# Designing a minibinder against an S1 domain-containing protein

The target is an RNase II-type exonuclease C-terminal S1 domain-containing protein from Acidobacteriota.

Target sequence: MVQRLVKAVIGNAESPYTAAELDAIASQANLQERASRKVERKMRKIVAATVMQRHVGETFQGIVTGDTSAGVYARILRPPVDGRIVRGEQRLDVGDKVTLRLLSANPNNGFIDFAVGK

Starting binder: MSIEEKIKYAEKKLKKYREKYEKAYNEFIAEGYSEDILNYMYKVALKIYKYKVKLIELKEELKKEEQ

Folding the sequences together gives this model.
Amino acid sequence: MVQRLVKAVIGNAESPYTAAELDAIASQANLQERASRKVERKMRKIVAATVMQRHVGETFQGIVTGDTSAGVYARILRPPVDGRIVRGEQRLDVGDKVTLRLLSANPNNGFIDFAVGK
Amino acid sequence: MSIEEKIKYAEKKLKKYREKYEKAYNEFIAEGYSEDILNYMYKVALKIYKYKVKLIELKEELKKEEQ
């Protein structure tokens, strides 16, 4: 339901423009706002990865912020950026304080990857 | 304003925001990773993106006008 609506808005070629509901009111403004927020999140990830590139191999103090099917995520304290824990993430819970080593930061896709430990 | 004039304006704006970004980045490092400066860098990066997209659109428009 919600996923089908998101696919229609994002432009899945099979059905999106029967979304005549995009006309008139739809929310032409709402579509631009959603696209703008997606771009904003992407640009924030790219900027953060650019900042972190110079710190690959360094250790940071962080807090686990998410544990989802897509992965385990943390926020480091300084600089205040988010990344994903790709090694040693087993048995972590949201709110856990962790020591993290920066494995990589890629501005092209905005991924910042950490491992638990020094 | 001609398409060429719009392109030159957008290029000027893009150069301006790239310079603002670089200055903010250097200040961010010098100030110990201030969250306020980082948030400003995010806003400037969005301006850079806006003008990059505008330039692509204008250059496509100029290409059509020449056909």

All structures here are computed, and each outcome comes from comparing predicted interfaces rather than from measurement.

## Mutant 1

What happens if we mutate binder Tyr33 to Trp, Glu35 to Gln, Tyr42 to Lys and Ala45 to Gly?

Prediction: Binding is reduced, and the starting design remains the parent. No reliable complex emerges. Possible costs include Glu35's salt bridge to target Arg75, Tyr42's packing against target Arg44 and Val47, and a helix loosened by glycine.

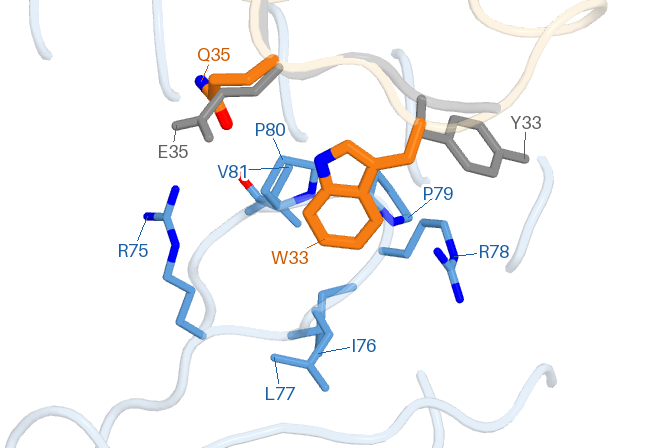
Tyr33 to Trp and Glu35 to Gln near target Arg75 and Arg78–Pro80, with old side chains gray, new ones orange and target residues blue. The close-ups each come from a single predicted structure, whose polar contacts are dashed; the text follows the consensus of the predictions, so the two can differ.

## Mutant 2

How about Tyr33 to Pro in the loop, with Tyr49 to Asn in helix 2?

Prediction: Affinity decreases, and docking is uncertain. Proline cannot supply Tyr33's hydrogen bond to target His55, and small, polar asparagine probably replaces Tyr49 poorly against target Val39 and Met43.

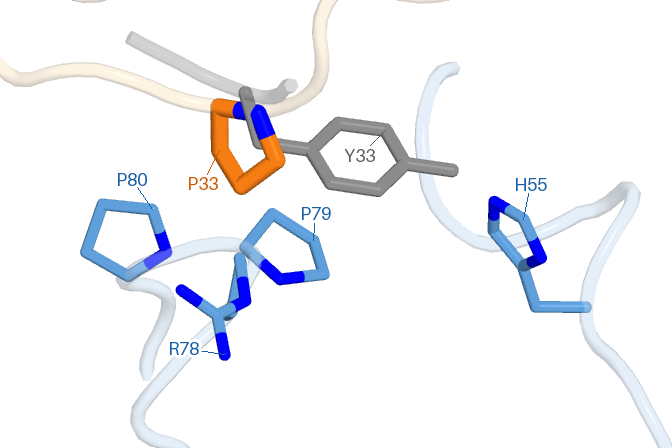
Tyr33 to Pro, with target His55, Arg78 and Pro79.

## Mutant 3

Suppose we combine Ile29 to Glu in helix 1 with Tyr33 to Leu?

Prediction: Binding is greatly improved, making this the new parent. Glu29 keeps Ile29's packing against target Arg54 and takes over the hydrogen bond to target His55, while Leu33 rests on His55 and Pro79. The binder shifts, bringing its Leu38 and Met41 onto target Val51. An acid plausibly suits this basic patch, though neither mutation is tested alone.

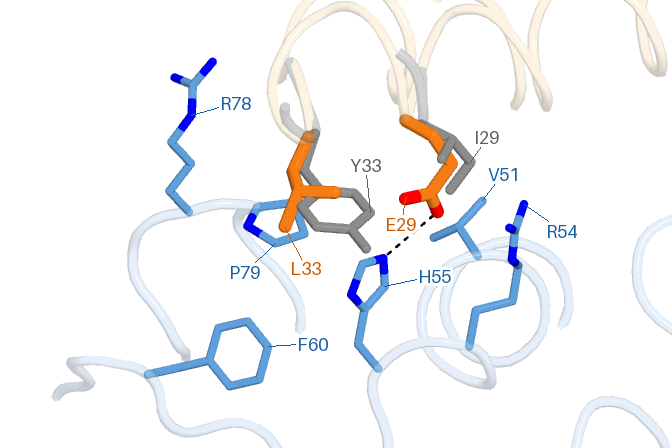
Tyr33 to Leu and Ile29 to Glu, with target Arg54, His55 and Pro79.

## Mutant 4

What do Phe28 to Asn and Ile48 to Thr do?

Prediction: Affinity drops sharply, with no dependable placement. The parent's Phe28 covers target Val51 and Pro79, and Ile48 touches target Leu22. Polar replacements likely sacrifice that hydrophobic packing.

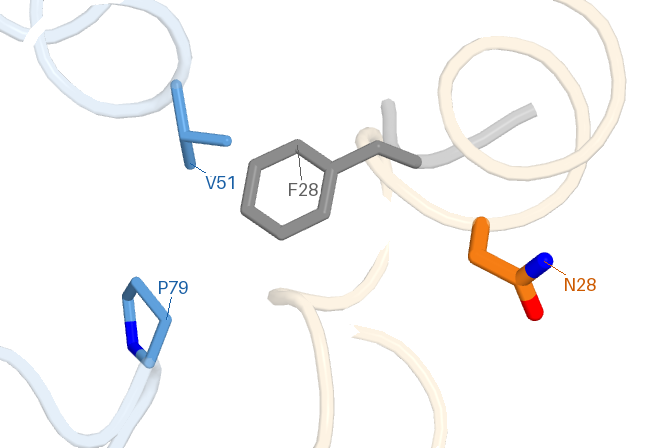
Phe28 to Asn, with target Val51 and Pro79.

## Mutant 5

Where do Arg18 to Ser, Glu29 to Lys, Leu33 to Met and Lys52 to Ala take us?

Prediction: To much lower affinity and an unresolved complex. Lys29 would bring positive charge toward target Arg54 and His55, and serine cannot keep Arg18's salt bridge to target Asp23. Either may contribute.

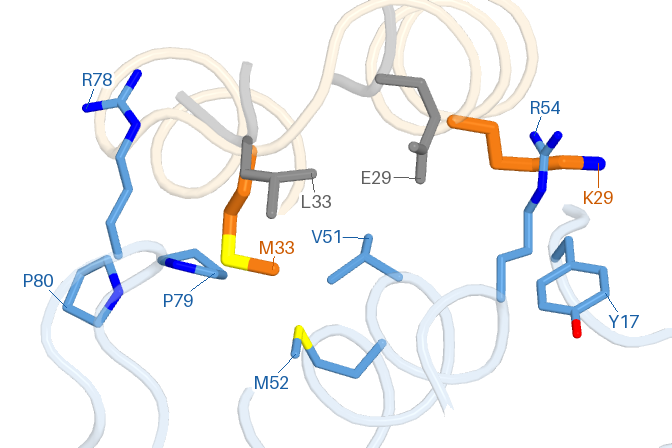
Leu33 to Met and Glu29 to Lys, with target Arg54 and Pro79.

## Mutant 6

What follows from Glu22 to Tyr, Leu33 to Gln, Leu38 to Phe and Leu46 to Ile?

Prediction: Binding is strongly reduced, and the binder cannot be placed with confidence. Three packing leucines change at once. Glutamine may be too polar for target Pro79, or phenylalanine too bulky beside target Val51.

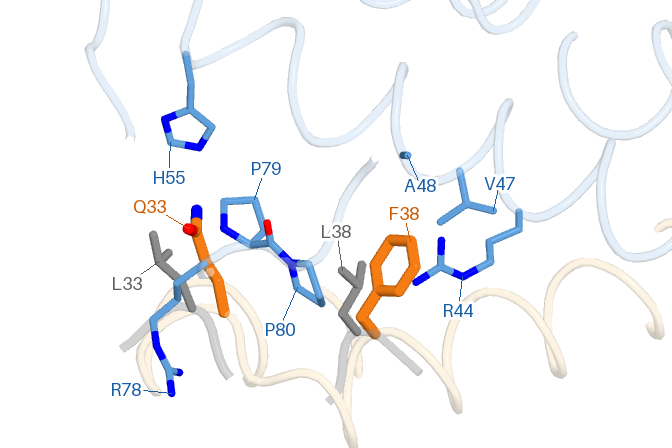
Leu38 to Phe and Leu33 to Gln, with target Val47, His55 and Pro79.

## Mutant 7

Now take Leu14 to Asp, Leu46 to Tyr, Tyr49 to Phe and Lys50 to Asp: which way does affinity move?

Prediction: It decreases. Leu46 sat against target Glu40 and Met43, whereas Tyr46 only grazes target Ser36 and Val39 as the binder shifts. Phe49 keeps target Val39 but loses Ala26, and neither aspartate makes a lasting contact. Thinner packing along helix 2 is a plausible cause.

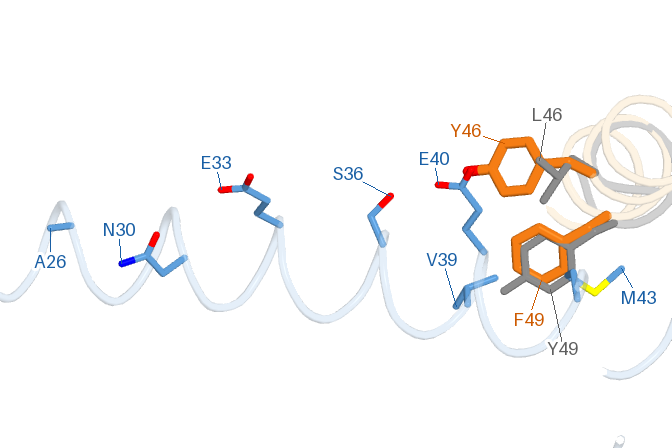
Tyr49 to Phe and Leu46 to Tyr, with target Val39, Glu40 and Met43.

## Mutant 8

What about Leu14 to Phe, Glu29 to Asp, Glu31 to Thr and Leu38 to Lys?

Prediction: A large loss of affinity results, without a trustworthy structure. Asp29 conserves the parent's charge, but Lys38 puts a charge where leucine met hydrophobic target Val51, making it a reasonable suspect.

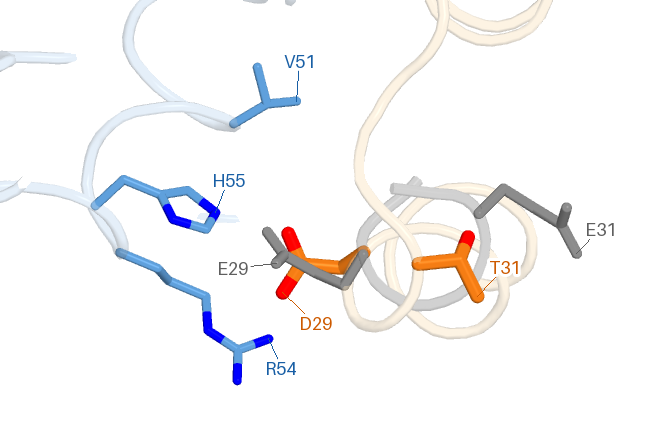
Glu29 to Asp and Glu31 to Thr, with target Val51, Arg54 and His55.

## Mutant 9

How does helix 1 respond to Arg18 to Gln, Glu19 to Asn, Tyr21 to Phe and Glu22 to Asp?

Prediction: Affinity increases, and all four mutations enter the parent. The binder shifts, with Phe21 retaining target Val47 but losing Tyr21's contacts with target Thr18 and Leu22. The other three new residues make no steady contact, and the salt bridge to target Asp23 disappears. These losses do not explain the gain, but suggest that this target region is dispensable.

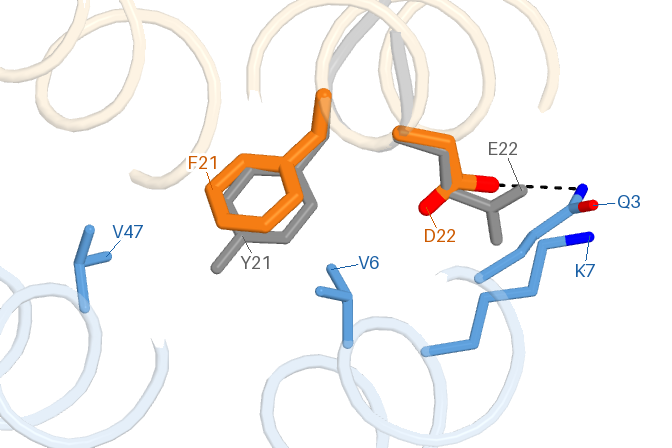
Tyr21 to Phe and Glu22 to Asp, with target Val6, Lys7 and Val47.

## Mutant 10

What is the effect of Tyr25 to Phe, Glu35 to Leu, Val53 to Gln and Glu57 to Gln?

Prediction: Binding is substantially reduced. Yet Phe25 adds target Thr50 and Arg54 to its Val51 contact, Leu35 keeps target Pro80, and both glutamines stay clear. Binder Glu31 loses a backbone hydrogen bond to target Arg78, which may matter; extra packing evidently guarantees nothing.

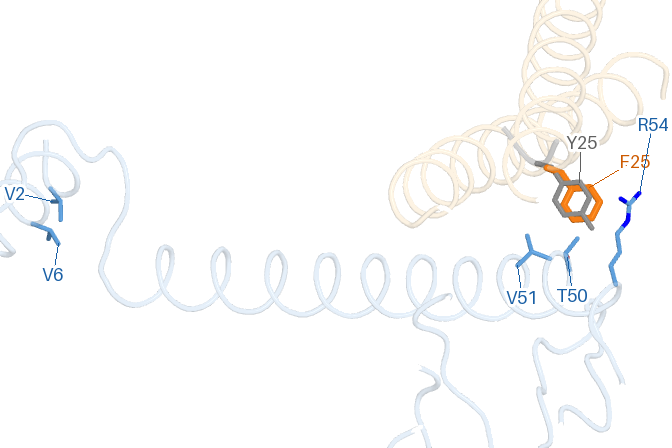
Tyr25 to Phe, with target Thr50, Val51 and Arg54.

## Mutant 11

Suppose the mutations are Phe21 to Tyr, Phe28 to Leu, Glu35 to Tyr and Leu46 to Arg?

Prediction: Affinity falls steeply, leaving the docking unsettled. Leucine may cover target Val51 and Pro79 less fully than Phe28. Arg46 could pair with target Glu40, but might be repelled by target Arg44.

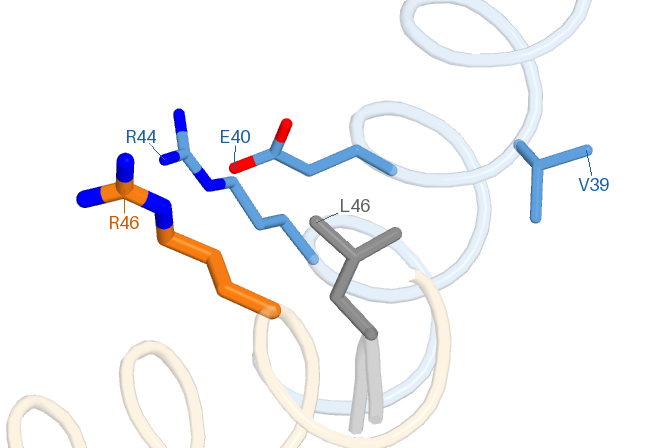
Leu46 to Arg, with target Val39, Glu40 and Arg44.

## Mutant 12

And Tyr42 to Phe with Ala45 to Lys, both in helix 2?

Prediction: Binding is far weaker, with no convincing complex. Phenylalanine keeps the ring that lay against target Arg44 and Val47, so suspicion falls on a long, charged lysine crowding target Met43 and Val47. The missing hydroxyl cannot be ruled out.

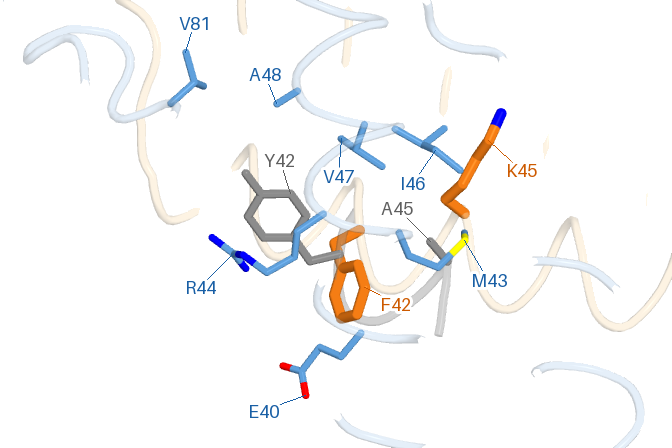
Tyr42 to Phe and Ala45 to Lys, with target Met43, Arg44 and Val47.

## Mutant 13

What comes of Tyr25 to Gln, Glu29 to Asp and Ile48 to Leu?

Prediction: Binding is improved, and this mutant becomes the parent. Gln25 trades packing on target Val51 for a hydrogen bond to the target's Thr50 backbone and packing on its Arg54. Asp29 keeps the bond to target His55 and adds a salt bridge to Arg54; Leu48 makes no steady contact.

As the binder shifts, its Asn26 hydrogen-bonds to Arg54, and its Phe21 and Leu33 reach target Thr50 and Phe60, respectively. This polar network probably helps, and suggests Asp29 alone does not explain mutant 8.

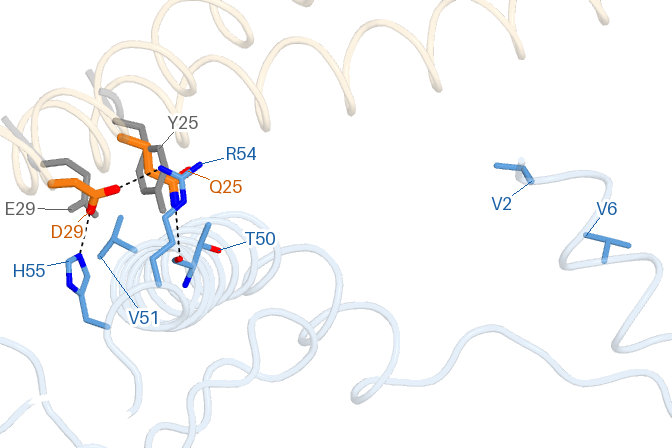
Tyr25 to Gln and Glu29 to Asp, with target Thr50, Arg54 and His55.

## Mutant 14

How do Phe21 to Trp, Leu33 to Phe and Leu46 to Val fare?

Prediction: Affinity decreases considerably. Trp21 adds target Val51, but Phe33 exchanges target Phe60 for Arg78, and Val46 lets go of target Glu40 and Met43. The hydrogen bonds from binder Gln25 and Glu31 also vanish, perhaps because larger rings disturb the fit.

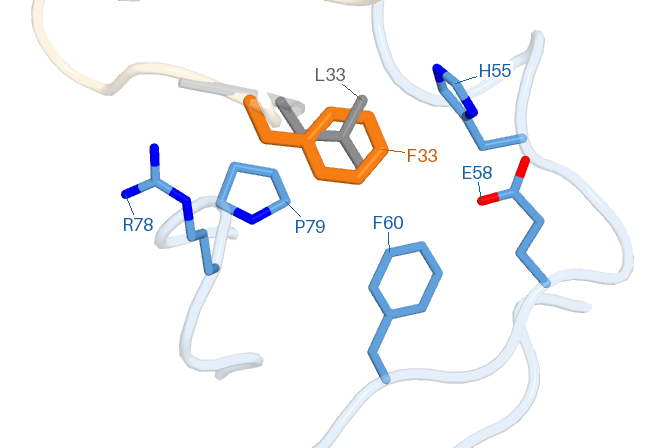
Leu33 to Phe, with target His55, Phe60, Arg78 and Pro79.

## Mutant 15

What if we introduce Glu31 to Lys, Leu33 to Gly, Glu35 to Lys and Met41 to Ile?

Prediction: Binding is greatly reduced. The binder docks differently, with Lys35 leaving target Pro80 for Phe60 and a salt bridge to target Glu58. That apparently cannot compensate for positions 31 and 33 disengaging and Ile41 only brushing target Val51.

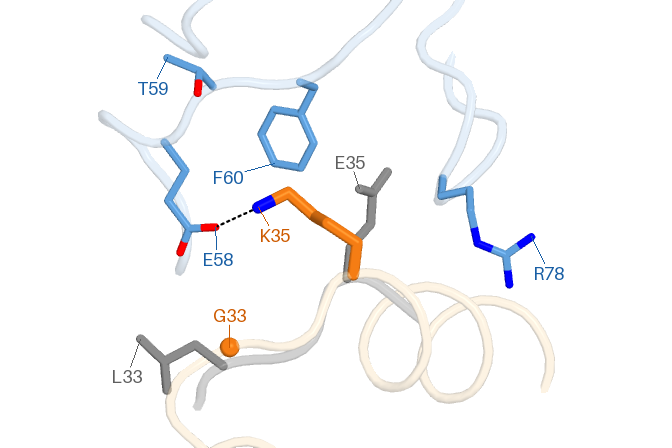
Glu35 to Lys and Leu33 to Gly, with target Glu58, Phe60 and Arg78.

## Mutant 16

Which way do Gln25 to Glu, Asp29 to Ser, Leu33 to Gly and Tyr49 to Phe push affinity?

Prediction: Sharply down. Glu25 loses the hydrogen bond to target Thr50, Ser29 scarcely reaches target Arg54 and His55, and glycine has no side chain to replace Leu33's packing. Phe49 gains target Met43, seemingly too little in return.

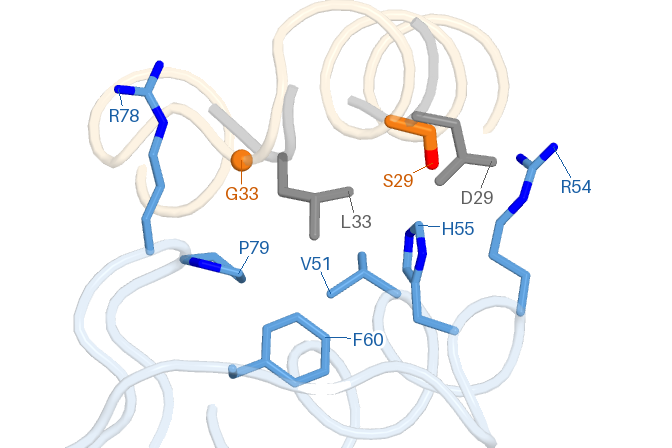
Leu33 to Gly and Asp29 to Ser, with target Arg54, His55 and Phe60.

## Mutant 17

What results from Phe28 to Asn, Glu31 to Gln, Glu35 to Gln and Ala45 to Glu?

Prediction: Affinity is much lower, and no reliable arrangement appears. Asn28 again removes the ring covering target Val51 and Pro79, while Glu45 brings bulk and charge where alanine met target Met43.

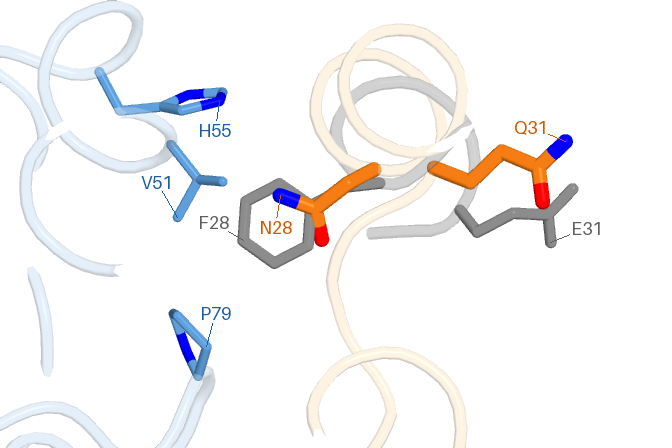
Phe28 to Asn and Glu31 to Gln, with target Val51, His55 and Pro79.

## What this target wants

The best design is mutant 13, which also inherits mutations from mutants 3 and 9. Its interface is confidently modelled, and its predicted binding is greatly improved over the start.

Final binder: MSIEEKIKYAEKKLKKYQNKFDKAQNEFDAEGLSEDILNYMYKVALKLYKYKVKLIELKEELKKEEQ

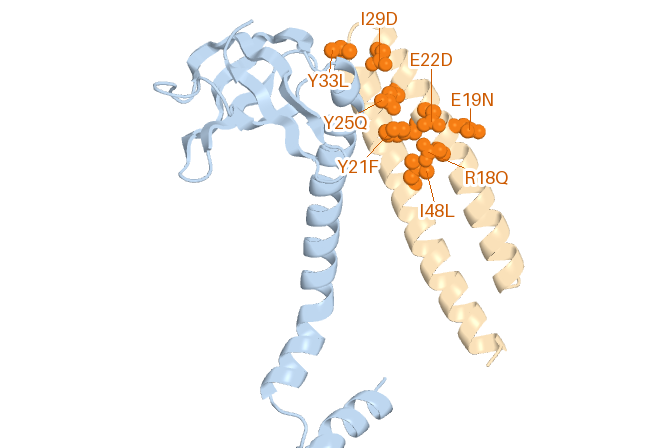
The final complex, with the target pale blue, the binder pale orange and mutated side chains as orange spheres.

The predictions favor hydrophobic packing along the target's helical face: binder Phe21 and Tyr42 on Val47; Phe28, Leu38 and Met41 on Val51; small Ala45 and Leu46 on Met43; and Tyr49 on Val39.

Around target Thr50, Arg54 and His55, they favor polar partners: the amides Gln25 and Asn26, and an acid at binder position 29. At the binder's loop, Leu33 fits against target His55, Phe60 and Pro79, while Glu31 and Gly32 make backbone hydrogen bonds to target Arg78, and Glu35 rests on target Pro80.

They argue against losing the binder's Phe28 ring, putting glycine or large rings at 33, placing lysine at 29, or charging 38 or 45. Every mutation arrives in company, so these individual preferences remain inferences.